# Nanobody edits against a bacterial DUF721 domain-containing protein

Target sequence: MFEPAKNFMFTATSKYKLDDVAMGALICERTRRLIAADYPNFSALWAPLKFKSGSLTIRAQGSSGAELFMQTQTLLLKIQALDLPEKVEHIKIVKV

Starting nanobody (VHH), the binder: EVQLVESGGGLVQTGDSLRLSCAASGSTFNIAVMAWFRQAPGKQRELVARVTSKGSLVYADFAKVRFTISRDTAKQTVYLQMSSLRPEDTAVYYCAVVNGRNVYWGQGTQVTVSS

A model of the two together, with the target as the first chain:
């Protein structure tokens, strides 16, 4: 009679169990990379700052805030396509 | 390249229901997100709801109770079931998809809710 040894299993789903600080940093970094790829002229001007409760805050320098405002819906969809561990529901713009 | 065909808009009364449809065709190899947005006169376009290829859902606050998004993966079609319609739901409703890294927008379908 065969009784196989029980193997330790490390599940891939634990890869996304981050605390709130690490989760926010991940979402902001993924957004920063997306901005650099798809909006290169604005990558130094649009800075993801924080994520809380479905809200992603992006700081925009000077007049680039008007362009971010016009791009908000398209950028939101691109972010949602990144398959992030938390749902980004809207973008909040902070101008400087 | 993706083509979007929207249908189901129209004029309805307060309290009515309406079902919007949007079919995606063409190079639909990597549709990661299908979504509905709306734009009322003088307002910015706003998200109503979206569904991902893995079935993850987001609703705007105004839509959470009264609207239901769904997708038929075989037909690459997204639906928006709207119930208990109010005059403030009057808008052009836009289908949007993310296919690969590109975002495609439909031409929009008018929904008008009379009091």
């Amino acid at each position: 009679m065969f009784e196989p040894a029980k193997n330790f299993m490390f599940t891939a789903t634990s890869k996304y169990k981050l605390d709130d600080v690490a989760m926010g940093a991940l979402i902001c970094e993924r957004t920063r990379r997306l901005i650099a790829a798809d909006y290169p002229n604005f990558s130094a001007l649009w800075a993801p700052l924080k994520f809380k409760s479905g809200s992603l805050t992006i700081r925009a320098q000077g007049s680039s805030g008007a362009e971010l405002f016009m791009q908000t819906q398209t950028l939101l969809l691109k972010i949602q396509a990144l398959d992030l561990p938390e749902k980004v529901e809207h973008i909040k713009i902070v101008k400087v | 390249e993706v083509q979007l065909v929207e249908s189901g808009g129209g004029l309805v009364q307060t309290g009515d229901s309406l079902r919007l449809s949007c079919a995606a065709s063409g190079s639909t190899f990597n549709i990661a997100v299908m979504a509905w947005f709306r734009q009322a006169p003088g307002k910015q376009r706003e998200l109503v709801a979206r569904v991902t290829s893995k079935g993850s859902l987001v609703y705007a606050d105004f839509a959470k109770v009264r609207f239901t998004i769904s997708r038929d993966t075989a037909k690459q079609t997204v639906y928006l079931q709207m119930s208990s319609l109010r005059p403030e739901d009057t808008a052009v409703y836009y289908c949007a998809v993310v296919n690969g890294r590109n975002v495609y927008w439909g031409q929009g379908t008018q929904v008008t809710v009379s009091s």

The site on the DUF721 protein comprised helical residues Ala37, Asp38, Phe69 and a stretch from Gln73 to Ala81, plus loop residues between Asp83 and Glu89. Numbering runs sequentially along each chain, not by an antibody scheme. All structures and binding effects here were computed, not measured. Each mutant was compared with the parent sequence, meaning the best design up to that point.

## 1. Glycine in place of Ser56

Glycine in place of Ser56, in CDR2, impaired predicted binding. The serine had only grazed target Lys87, and the mutant could not be placed reliably. Losing the hydroxyl or loosening the loop may have been responsible.

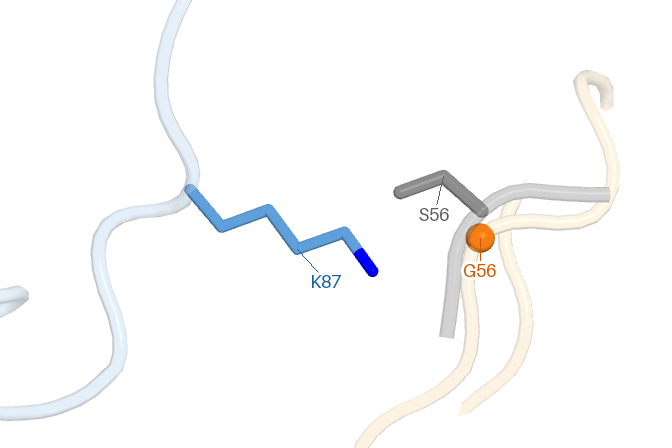
Glycine in place of Ser56 near target Lys87, with the old side chain gray, the new residue orange and target residues blue. Here and below, any dashes link polar atoms that lie close in one sampled model; a bond that most other predictions lack is treated as absent in the text.

## 2. Glutamine in place of Leu57

Relative to the parent sequence, glutamine in place of CDR2's Leu57 made the modelled interaction weaker. Leucine had hydrogen-bonded to target Lys87 through its backbone, whereas the mutant's pose was uncertain. Glutamine has the same backbone, so the cost may have come from making a hydrophobic position polar.

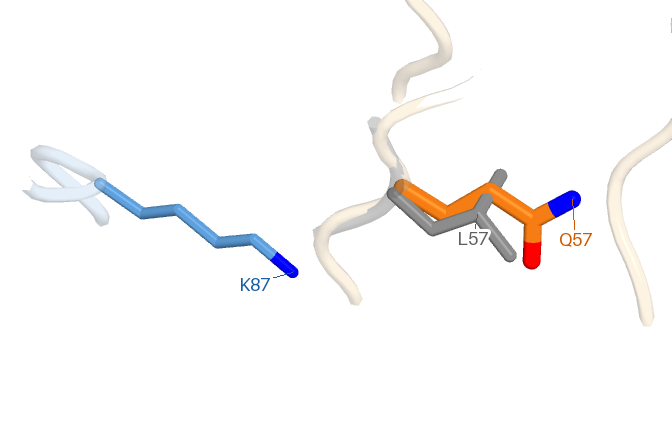
Glutamine in place of Leu57, overlaid on the earlier pose, with target Lys87.

## 3. Glutamine in place of Arg50

The mutant with glutamine in place of Arg50 was judged worse in predicted binding. This CDR2 arginine had rested against target Gln80, and no dependable pose emerged without it. Glutamine is shorter and uncharged, and either difference could have mattered.

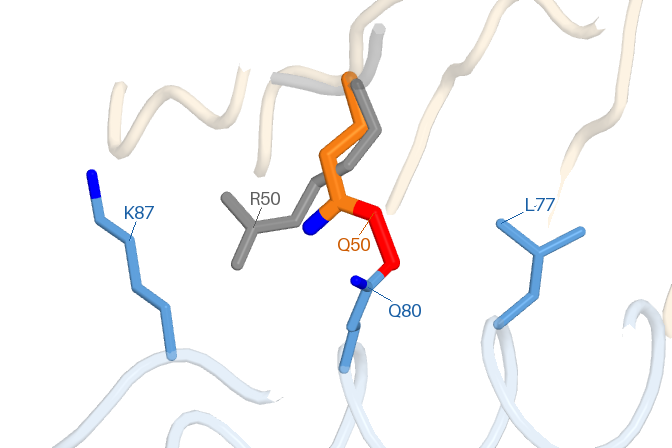
Glutamine in place of Arg50, with target Leu77, Gln80 and Lys87.

## 4. Glycine in place of Arg50

With glycine in place of Arg50, the complex was expected to form far less readily. The side chain that had lain against target Gln80 was gone entirely, which probably left a gap. The binding geometry was again unresolved.

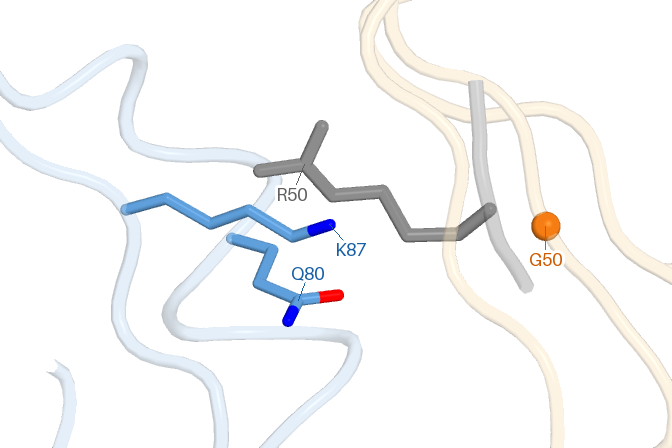
Glycine in place of Arg50, with target Gln80 and Lys87.

## 5. Glutamate in place of Ser56

The mutant carrying glutamate in place of Ser56 was predicted to bind much more weakly than the parent sequence. Serine's light touch on target Lys87 gave way to an uncertain pose. Although glutamate might pair with a lysine, its bulk and charge may have been unwelcome near target Asp83.

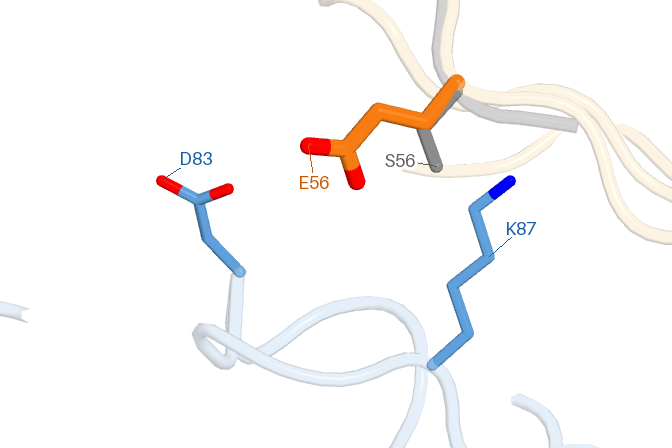
Glutamate in place of Ser56, overlaid on the earlier pose, with target Asp83 and Lys87.

## 6. Alanine in place of Val103

Introducing alanine in place of Val103, in CDR3, raised the computed affinity. Valine had pressed against target Thr74, Leu77 and Lys78, while alanine only brushed them. The branched side chain may have been too bulky to let the binder settle against this helix. The edit was carried forward.

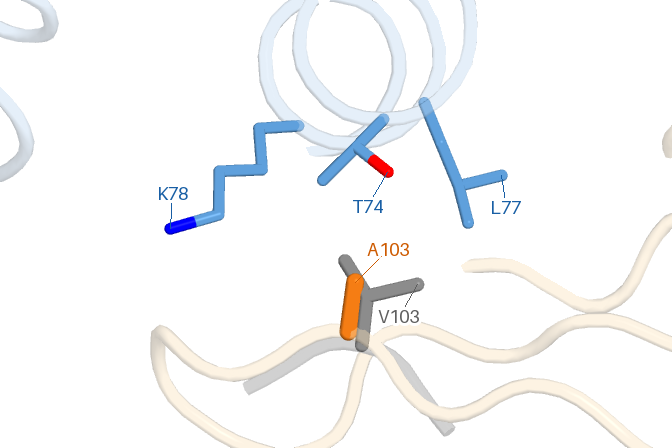
Alanine in place of Val103, with target Thr74, Leu77 and Lys78.

## 7. Phenylalanine in place of Arg101

Phenylalanine in place of Arg101 severely impaired predicted binding. This CDR3 arginine had formed a salt bridge with target Asp38 and a hydrogen bond to the backbone of target Ala37, while its own backbone bonded to target Lys78. A phenyl ring can supply neither side-chain interaction, and the mutant had no trustworthy pose.

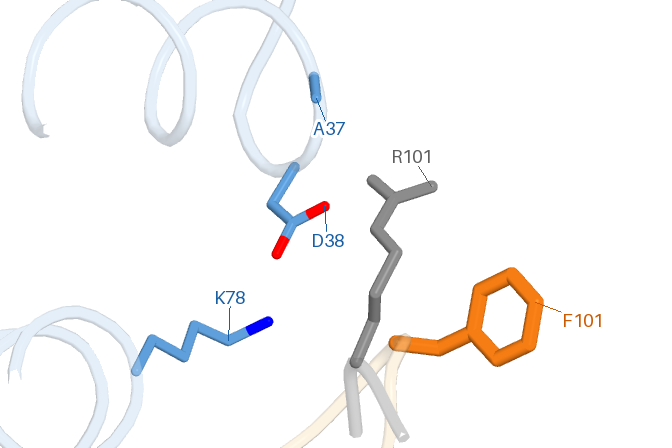
Phenylalanine in place of Arg101, with target Ala37, Asp38 and Lys78.

## 8. Lysine in place of Arg50

Compared with the parent sequence, lysine in place of Arg50 made the modelled interaction far weaker. Arginine had lain against target Gln80, but the lysine mutant could not be positioned with confidence. Positive charge alone was apparently insufficient. Alongside the glutamine and glycine results, this suggested a need for arginine's reach and flat guanidinium group.

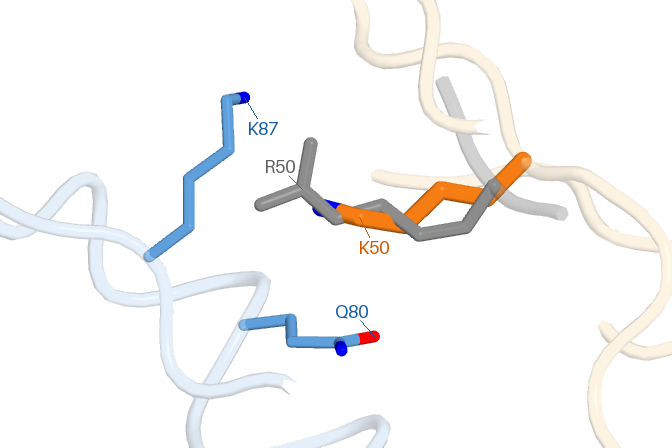
Lysine in place of Arg50, with target Gln80 and Lys87.

## 9. Glutamate in place of Ser56

Glutamate in place of Ser56, now assessed with Ala103 present, was judged far worse in predicted binding. As before, serine had skimmed target Lys87 and the mutant's placement was unreliable. With glycine also disfavored, the position seemed to suit a small, neutral, polar side chain.

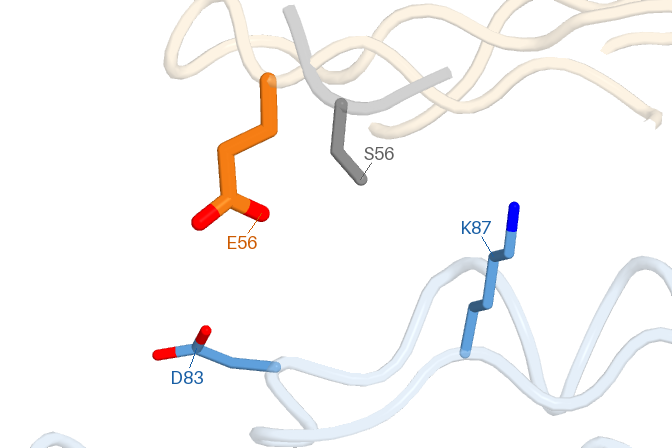
Glutamate in place of Ser56, with target Asp83 and Lys87.

## 10. Isoleucine in place of Leu57

With isoleucine in place of Leu57, the complex was expected to form more readily. Leucine's backbone hydrogen bond to target Lys87 disappeared and isoleucine made no lasting contact with the target, so the contacts did not explain the gain. Unlike glutamine, isoleucine kept the position hydrophobic, and its branching may have steadied CDR2. It joined Ala103 in the parent sequence.

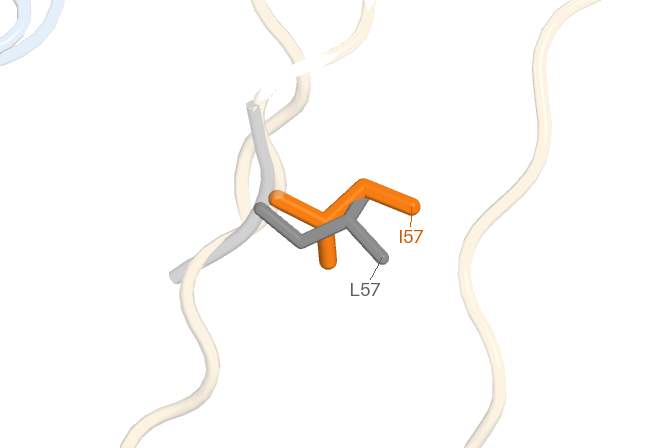
Isoleucine in place of Leu57, with the old binder overlaid on the new pose and no target residue close enough to draw.

## 11. Glycine in place of Arg101

The mutant with glycine in place of Arg101 was predicted to bind far more weakly than the parent sequence. Arginine had engaged target Ala37, Asp38 and Lys78, whereas glycine merely grazed the last two. Losing the salt bridge and both hydrogen bonds probably removed an anchor for CDR3.

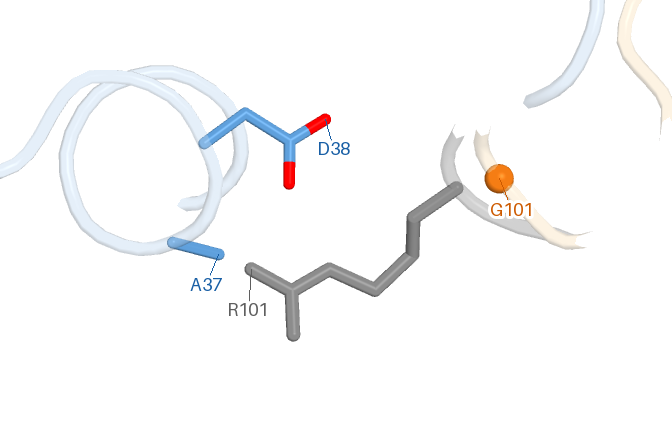
Glycine in place of Arg101, with target Ala37 and Asp38.

## 12. Glycine in place of Ala96

Introducing glycine in place of Ala96, at the base of CDR3, greatly raised the computed affinity. Alanine's methyl group had sat against target Leu77, and glycine made only faint contact. As at position 103, a smaller residue may have given that leucine room, though added backbone freedom could also have helped. The edit was kept.

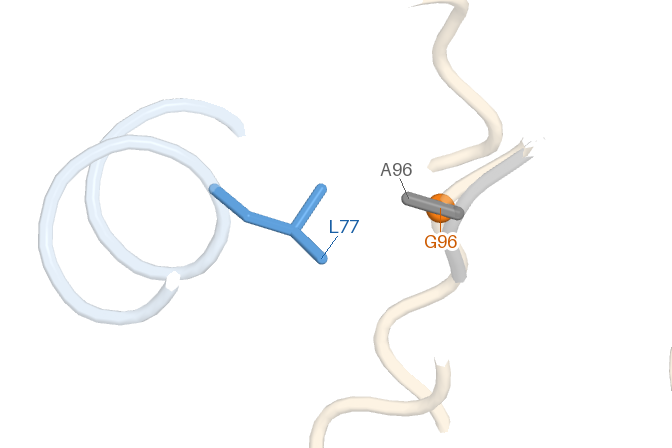
Glycine in place of Ala96, with target Leu77.

## 13. Glutamate in place of Arg101

Glutamate in place of Arg101 sharply impaired predicted binding. The backbone hydrogen bond to target Lys78 survived, and binder Ala103 gained contact with target Leu77. However, the contacts with target Ala37 were lost, and the salt bridge to target Asp38 became a close approach of two negative charges, which presumably repelled each other.

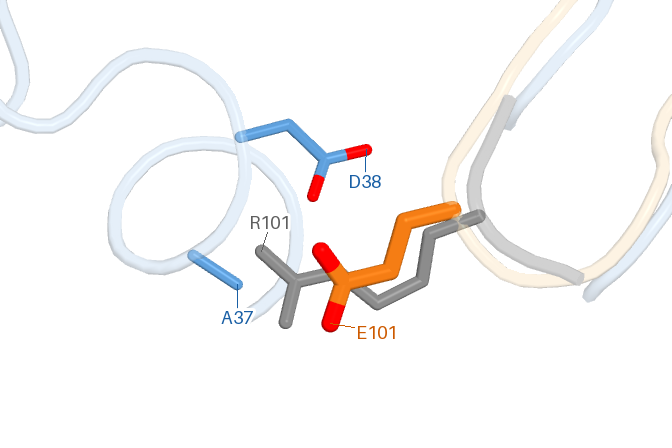
Glutamate in place of Arg101, with target Ala37 and Asp38.

## 14. Glycine in place of Val58

Relative to the parent sequence, glycine in place of CDR2's Val58 made the modelled interaction weaker. Valine had leaned on target Lys87, and glycine kept no stable contact. The lysine's long hydrocarbon stem probably benefited from a nonpolar neighbor.

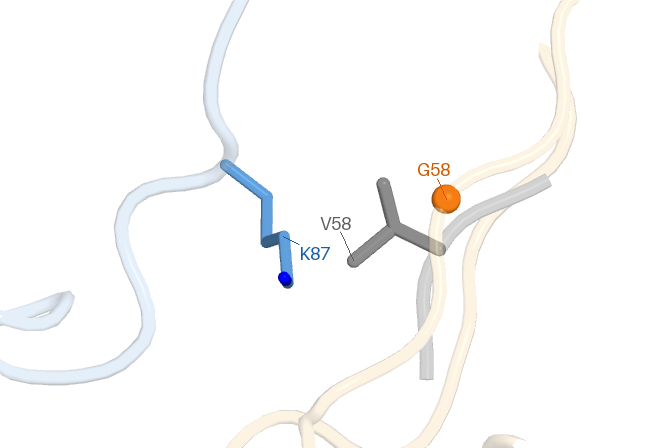
Glycine in place of Val58, with target Lys87.

## 15. Glycine in place of Val98

The mutant with glycine in place of Val98 was judged far worse in predicted binding. This CDR3 valine had nestled against target Leu77 and Ala81, and without it no convincing pose was found. Unlike the bulk trimmed at positions 96 and 103, this side chain seemed to provide necessary hydrophobic contact.

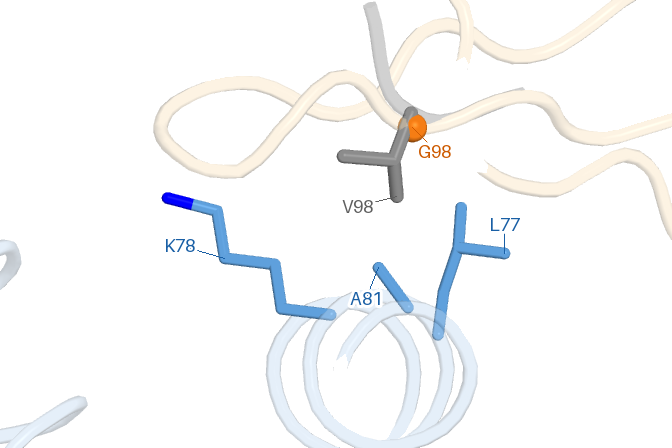
Glycine in place of Val98, overlaid on the earlier pose, with target Leu77, Lys78 and Ala81.

## 16. Leucine in place of Arg101

With leucine in place of Arg101, the complex was expected to form much less readily. The backbone hydrogen bond to target Lys78 remained, but the interactions with target Ala37 and Asp38 vanished. Every replacement tried here lacked arginine's positive, hydrogen-bond-donating tip, the likeliest common cause of their losses.

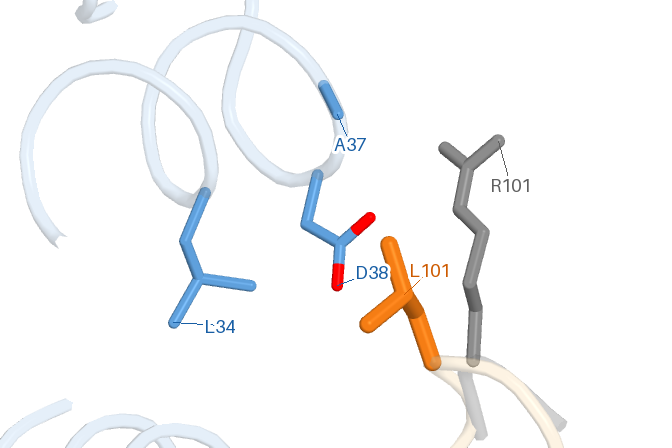
Leucine in place of Arg101, with target Leu34, Ala37 and Asp38.

## Final design and what the predictions favor

The best design came from mutant 12 and combined Ile57, Gly96 and Ala103. It was predicted to bind far better than the starting nanobody, with a confidently modelled interface.

Final sequence: EVQLVESGGGLVQTGDSLRLSCAASGSTFNIAVMAWFRQAPGKQRELVARVTSKGSIVYADFAKVRFTISRDTAKQTVYLQMSSLRPEDTAVYYCGVVNGRNAYWGQGTQVTVSS

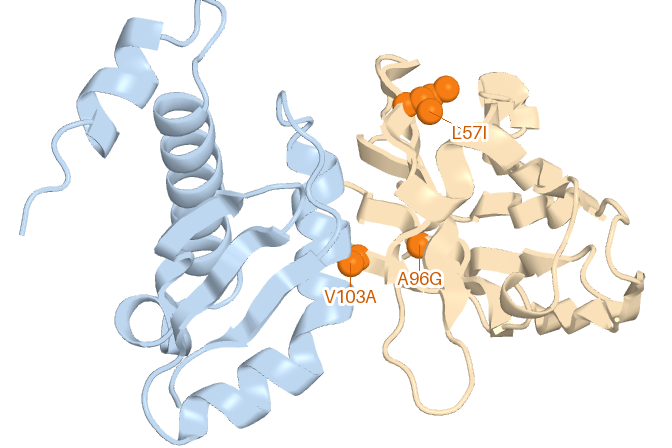
The final complex, with the target pale blue, the binder pale orange and side chains that differ from the start as orange spheres.

Along the target helix bearing Leu77, the predictions favored hydrophobic contact without crowding: valine at binder position 98, against target Leu77 and Ala81, with glycine at 96 and alanine at 103. Binder Val33, Phe37 and Trp105 also lined this helix but were never varied.

At the target's acidic residues, the predictions favored two binder arginines. Arg101 paired with Asp38 and bonded to the Ala37 backbone, while Arg50 lay against Gln80 and, in the final model, formed a salt bridge with Asp83. Elsewhere in CDR2, they favored serine at 56, which ended up hydrogen-bonded to target Asp83, isoleucine at 57, and valine at 58 against target Lys87.

The edits to avoid, on these predictions, were replacing either arginine (even with lysine at 50), putting glutamate at 56 or 101, putting glutamine at 57, and cutting Ser56, Val58 or Val98 down to glycine.